# Fitting a minibinder to an archaeal nucleotidyltransferase domain

The site on this archaeal polymerase beta nucleotidyltransferase domain-containing protein mixes aromatic and aliphatic side chains with charged groups and exposed backbone. A binder must cover the nonpolar surface while giving partners to the polar groups it shields from water. Here an 87-residue helical minibinder is edited step by step, each design being compared with the best so far, called the working design. All structures are computed, so every effect on binding is a prediction rather than a measurement.

Target sequence: MKKKVQNELNSFINRIKKTIEIKCVILFGSQARGDYTQVSNIDLIIIADFKEDFFNRILNLTRLNKSRYNFELFCYTETEFSKMFERGNALVLDSINEGIPLLGKSFFKMYEEKLTQLFQKGLKKSSCTWILV

Starting binder: MSERDERRLARLLEEGRRTADRIERVLALLAAVNRGDEDPDPGDPEARRALREAGSVEGAYRLAARLNRRLRALNRELQEILRRYAR

Here is the predicted structure of the unmutated complex.
């Protein structure tokens, strides 16, 4: 990830921290995999104590992005994230499998361990989805 | 914000809510099937059809993945609108 992107991402996260207590921030998608282009989106999962509905969270946090970069946000409470993970939600599983924790590394490591356990129980990734058997 | 953009934003928020709800219903159905429920609570009709047609849970997982991609596209359009008014 380019230095300019890192600086703007850190500034963005710091602005968010002023408005809500964050449990974890996960960089995922092309930026985490290293197969990005100059115009690639920056994919973020933000886990925090949100009170709004899902899209109003995104609206509120997007207003804090003062950079020229497109931060694609997925904002969940800890309970929502846990439920989505346990049910095999592909976005959440991908974020743990290939993501980089920018904040809340202990939380992220707990889910890495959970993902390892799912693989041991037969979890498989096909071309564009996850299948829990 | 322009009236046109306000209407687009409202549609995106509603479509995003519906798409997110569908994802959760598909996954809830899959969880019930994995528990062995004989007649799981009705979920998304498209997911139930996909499960029947595929004869496996894989079809329903693929539907959930497709809906996740749609949700991401809605997110991108939402952010495009908001960036015009971020100043």
């Amino acid at each position: 990830m380019k230095k300019k992107v890192q600086n703007e991402l850190n500034s963005f996260i710091n602005r968010i921290k002023k408005t809500i207590e964050i449990k974890c921030v996960i960089l995922f998608g092309s930026q985490a995999r290293g197969d990005y282009t100059q115009v690639s989106n920056i994919d973020l999962i933000i886990i925090a104590d949100f009170k709004e509905d899902f899209f109003n969270r995104i609206l509120n946090l997007t207003r804090l992005n003062k950079s020229r970069y497109n931060f694609e946000l997925f904002c969940y409470t800890e309970t929502e994230f846990s439920k989505m993970f346990e049910r095999g939600n592909a976005l959440v599983l991908d974020s743990i499998n290939e993501g980089i924790p920018l904040l809340g590394k202990s939380f992220f490591k707990m889910y890495e361990e959970k993902l390892t356990q799912l693989f041991q129980k037969g979890l498989k990734k096909s071309s564009c989805t996850w299948i829990l058997v | 914000m322009s009236e046109r953009d306000e209407r687009r934003l409202a549609r995106l928020l509603e479509e995003g809510r519906r798409t997110a709800d569908r994802i959760e219903r598909v996954l809830a159905l899959l969880a019930a099937v994995n528990r062995g429920d004989e007649d799981p609570d009705p979920g998304d009709p498209e997911a139930r059809r996909a499960l029947r047609e595929a004869g496996s849970v894989e079809g329903a997982y693929r539907l959930a993945a497709r809906l996740n991609r749609r949700l991401r596209a809605l997110n991108r359009e939402l952010q495009e609108i908001l960036r015009r008014y971020a100043r």

## Design 1: L71F/A86Q

Binder L71, in the third helix, rests on target F54 and F55, while loop residue A86 has no lasting contact. The edited design is expected to be a much stronger binder and becomes the working design. F71 lies against target F54 and F74, and Q86 hydrogen-bonds to the backbone of target T62. Aromatic packing is a plausible benefit, though either edit could contribute.

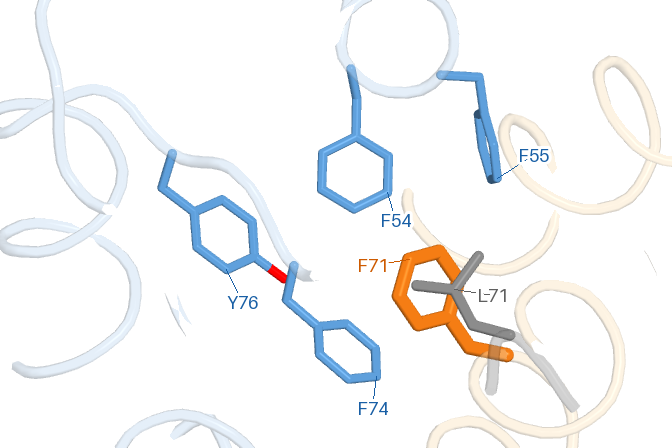
L71F near target F54, F55 and F74, with the old side chain gray, the new one orange and the target blue. These views use one predicted model apiece and draw its polar contacts as dashes; the discussion ignores those that don't recur across predictions.

## Design 2: E58S/F71P

In the third helix, binder E58 touches target I131, and F71 meets target F54 and F74. By the model, this design is far less likely to bind. No reliable bound arrangement emerges. Proline removes the ring and cannot donate a helical hydrogen bond, making it the likelier culprit.

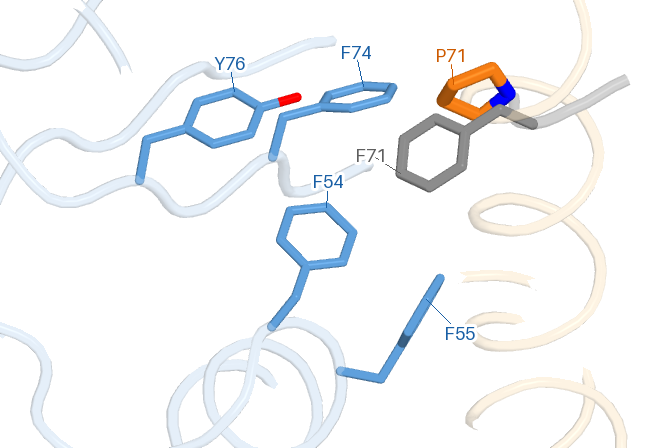
F71P beside target F54, F55 and F74.

## Design 3: A65N/R72W

Along the same helix, binder A65 contacts target T129, while R72 forms a salt bridge with target D43 and leans on F74. A much weaker binder is expected. N65 keeps its contact and W72 reaches target F74 and L91, but the salt bridge is gone. Leaving that carboxylate unpaired may cost more than the ring recovers.

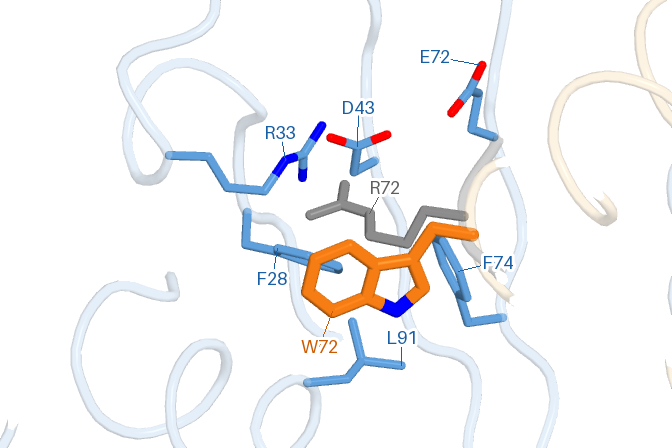
R72W among target D43, E72, F74 and L91.

## Design 4: R17Q/L82G

Binder R17, in the first helix, grazes target F55, and L82, late in the third, covers target L59 and T62. The model makes this design less likely to bind. Q17 has no steady partner, G82 only skims the surface, and binder Q86 stops packing against target T62. Glycine probably sacrifices both nonpolar cover and helix stability.

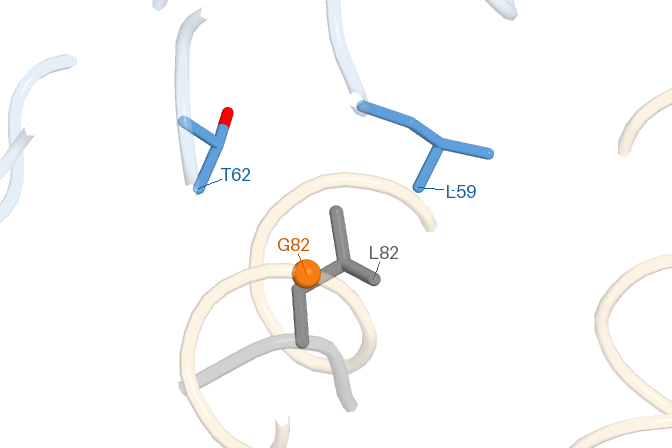
L82G next to target L59 and T62.

## Design 5: N75M

Binder N75, a helical turn from F71, hydrogen-bonds to the backbone of target L73 and touches F74. This single edit is expected to give a stronger binder and is carried forward. M75 gives up the hydrogen bond and settles against target F54 and F74, suggesting that this aromatic patch prefers a nonpolar neighbor.

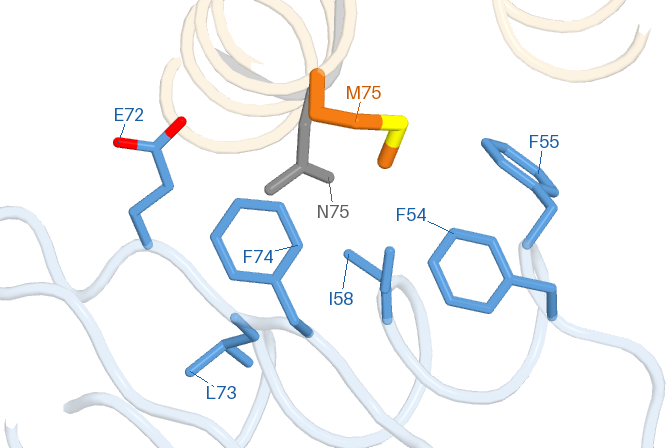
N75M with target F54, L73 and F74.

## Design 6: L13A/Q79H

Binder L13, in the first helix, meets target F55. In the third, Q79 contacts target I58 and E72 and bonds to the L73 backbone. The result is more likely to bind, by the model, and becomes the working design.

A13 still touches target F55, and H79 keeps the old interactions while also packing against target L73. New hydrogen bonds link binder E24 to target N89, and binder Q86 to target N65 and the S67 backbone. The binder may seat more closely, but the credit cannot be divided.

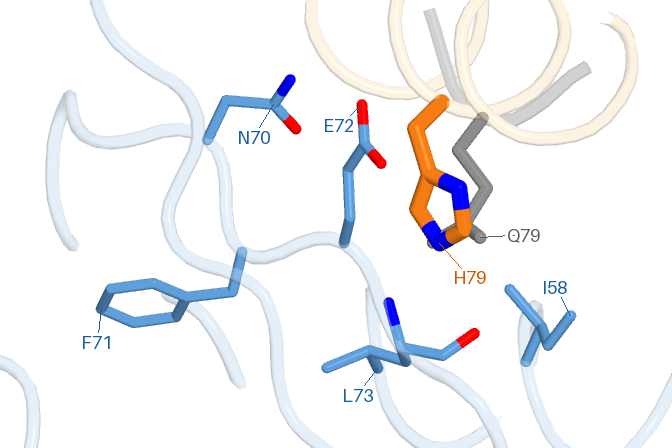
Q79H beside target I58, E72 and L73.

## Design 7: M75V/R83S

Binder M75 lies on target F54 and F74, and R83, two turns along, on target N70. Predicted binding is essentially unchanged, so the working design stays. V75 reaches the same rings, while S83 loses contact. Nonpolar character seems to matter more than length at position 75.

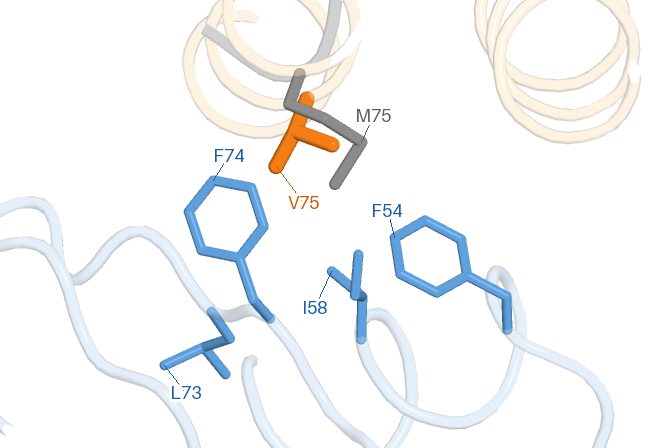
M75V near target F54 and F74.

## Design 8: E24D

From the first helix, binder E24 pairs with target R87 and hydrogen-bonds to N89. The design is about as likely to bind, by the model, and is not adopted. D24 loses the bond to target N89 but forms salt bridges with K83 and R87, apparently an even trade.

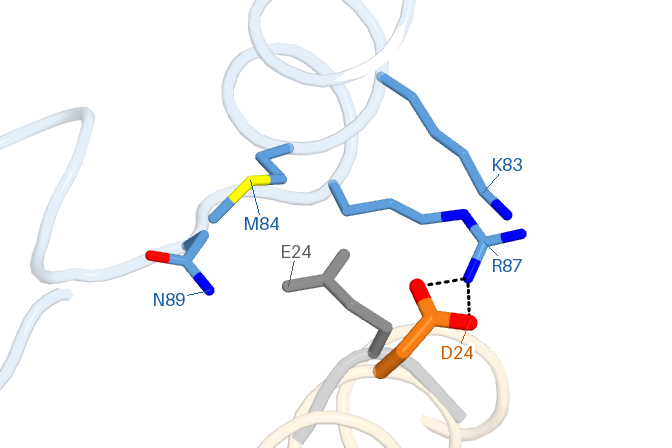
E24D with target K83, R87 and N89.

## Design 9: L27S/Q86Y

Binder L27, in the first helix, rests on target R87 and N89, while Q86 bonds to target N65 and the S67 backbone. Neither a stronger nor a weaker binder is expected, and the edits are dropped. S27 retains only target R87, and Y86 turns to target L59 and R63. New packing may offset the lost bonds.

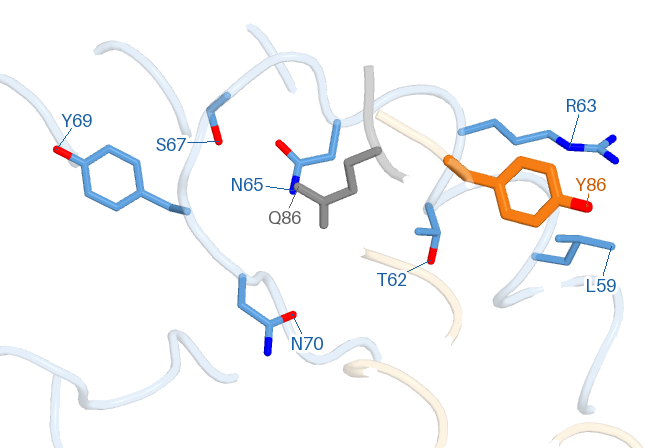
Q86Y among target L59, R63, N65 and S67.

## Design 10: A13S/F71L

Binder A13 touches target F55, and F71 packs against target F54 and F74. This design is expected to be a weaker binder. S13 keeps its contact, whereas L71 makes no steady one. The missing ring is the probable cause, in keeping with design 1.

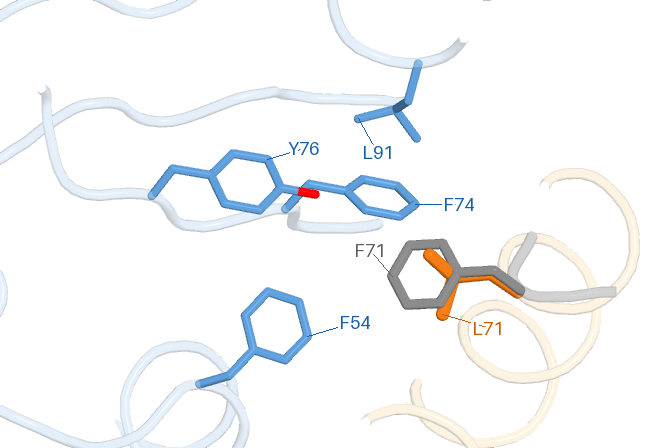
F71L beside target F54 and F74.

## Design 11: F71V/R83K

These edits replace binder F71, on target F54 and F74, and R83, on target N70. Binding becomes far less likely, by the model. V71 loses touch with the target, and K83 only brushes target R68. Since design 7 tolerates losing R83, the short, branched valine is the likelier problem.

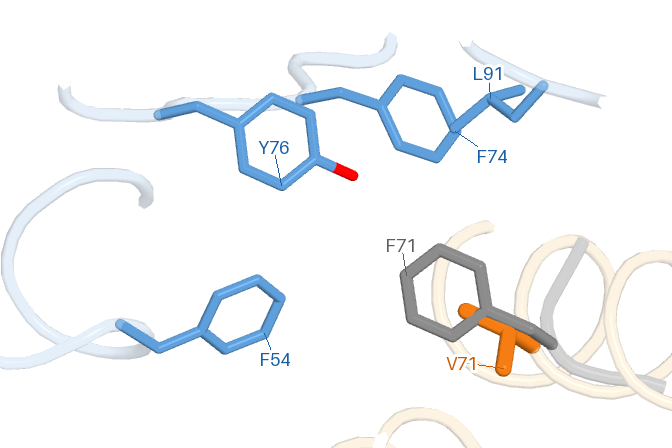
F71V near target F54 and F74.

## Design 12: L27A/R76L

Binder L27 contacts target R87 and N89, and R76, in the third helix, lies along target E72. The expected result is a weaker binder. A27 keeps only target R87, and L76 hardly reaches target N41 and E72. Design 9 tolerates a small residue at 27, which hints that removing the positive charge near target E72 is the costlier edit.

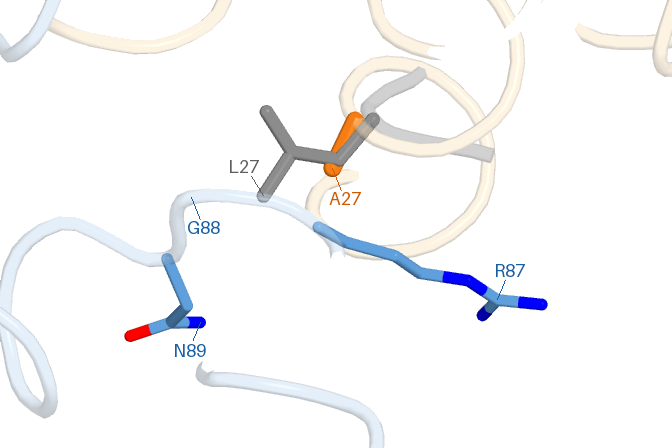
L27A with target R87, G88 and N89.

## Design 13: A28I

Binder A28, in the first helix, just grazes target R87. The model finds binding about equally likely, and the working design stands. I28 packs against that arginine, evidently adding little by itself.

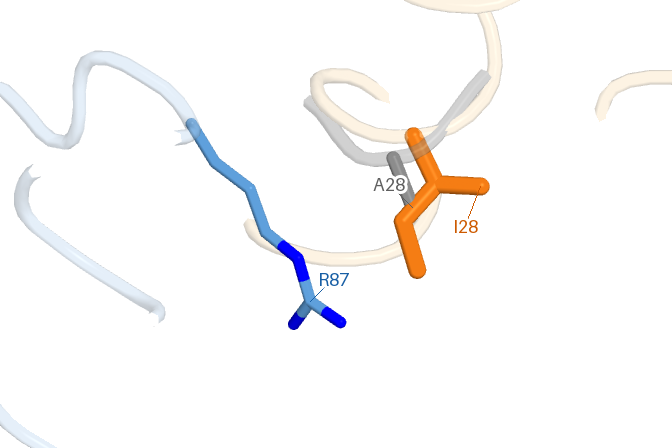
A28I beside target R87.

## Design 14: A28K

The same binder alanine, at the edge of target R87, becomes lysine. Expected binding strength holds level, and the edit is set aside. K28 lies against the arginine, so added packing may balance the repulsion between like charges.

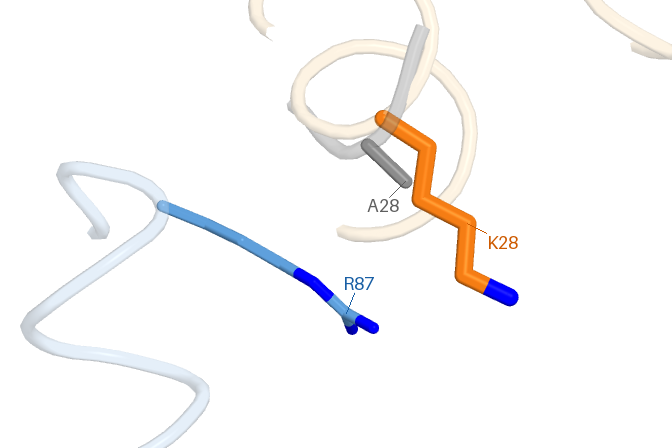
A28K beside target R87.

## Design 15: Y61R/Q86P

Binder Y61, in the third helix, covers target I131 and L132 and bonds to the L132 backbone. Binder Q86 bonds to target N65 and the S67 backbone. A binder of similar strength is expected, and neither edit is kept. R61 retains only target I131, and P86 has no steady partner. These peripheral hydrogen bonds appear dispensable.

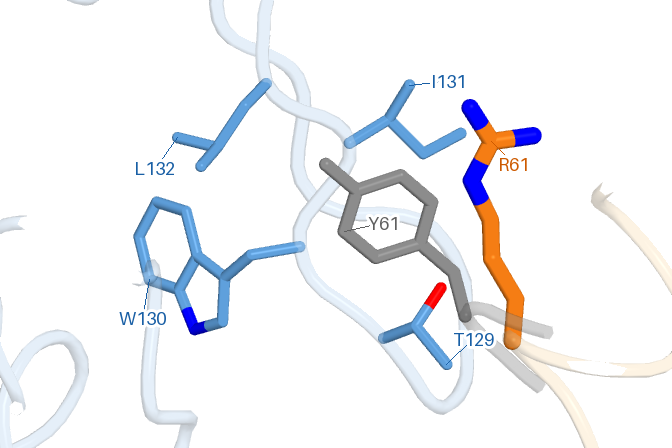
Y61R near target I131 and L132.

## Design 16: A28I/L30I

In the first helix, binder A28 skims target R87, and L30 has no regular contact. Together the edits make the design more likely to bind, by the model, and both are carried forward.

I28 packs against target R87, while I30 remains off the interface. Binder Y61 gains target W130, and binder L82 regains target T62. Because A28I alone changes little, the gain seems to need L30I, perhaps through packing within the binder. Direct contacts do not explain it.

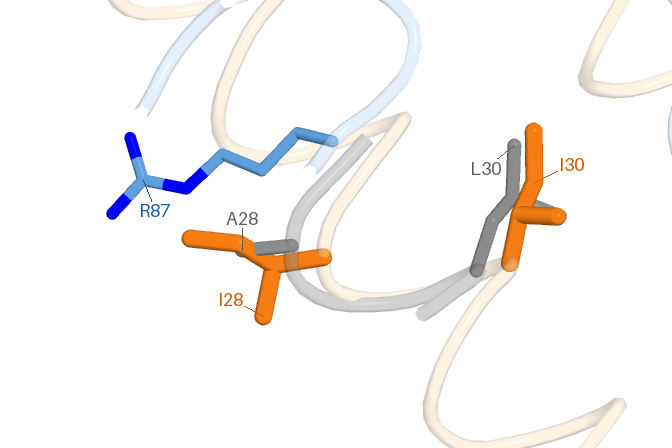
A28I/L30I, shown with target R87.

## Design 17: L29Y/N68H

Binder L29, in the first helix, has no steady target contact, and N68, in the third, sits against target A90. This design is expected to be a far weaker binder. Y29 stays off the target, H68 meets target F74 and V133, and the whole binder shifts. Binder L9, E24 and L27 lose interactions with target F55, N89 and R87, respectively. Histidine may be too bulky here, although tyrosine could also disturb the fold.

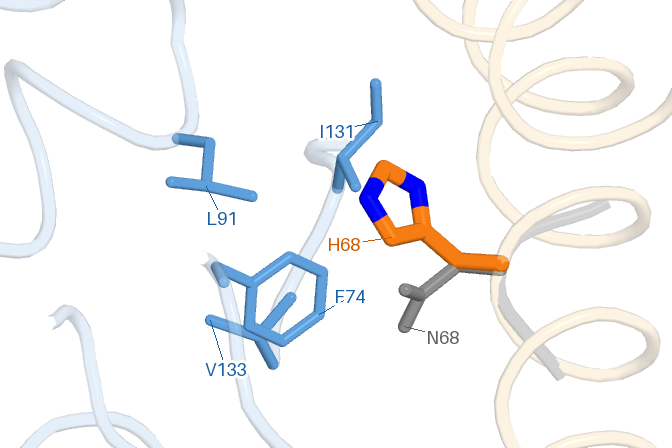
N68H near target F74 and V133, with the old binder laid onto the new pose.

## What this target asks of a binder

Design 16 is the best overall, carrying L13A/A28I/L30I/L71F/N75M/Q79H/A86Q. Its interface is modeled with confidence, and it is expected to be a much stronger binder than the start.

Final binder: MSERDERRLARLAEEGRRTADRIERVLILIAAVNRGDEDPDPGDPEARRALREAGSVEGAYRLAARLNRRFRALMRELHEILRRYQR

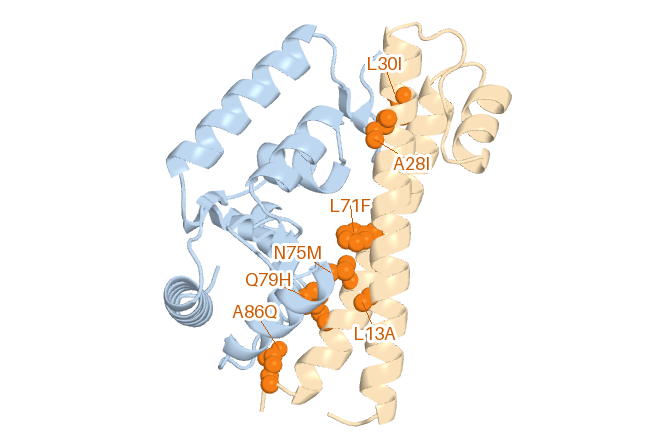
The final complex, with the target pale blue, the binder pale orange and side chains that differ from the start as orange spheres.

The predictions favor an interface centered on the binder's third helix. Target F54 and F74 are best met by phenylalanine at binder position 71 and a nonpolar residue, methionine or valine, at 75. Around that core, the favored designs keep R72 paired with target D43, R76 beside target E72, H79 bonded to the target L73 backbone, and L82 over target T62. On the first helix, they carry a small residue at 13, an acid at 24 facing target R87, and isoleucines at 28 and 30. Binder positions 61 and 86 appear more forgiving.

The modeled results argue against smaller side chains or proline at 71. With less certainty, since each comes paired with another edit, they also discourage nonpolar replacements for R72 or R76, glycine at 82 and added bulk at 68.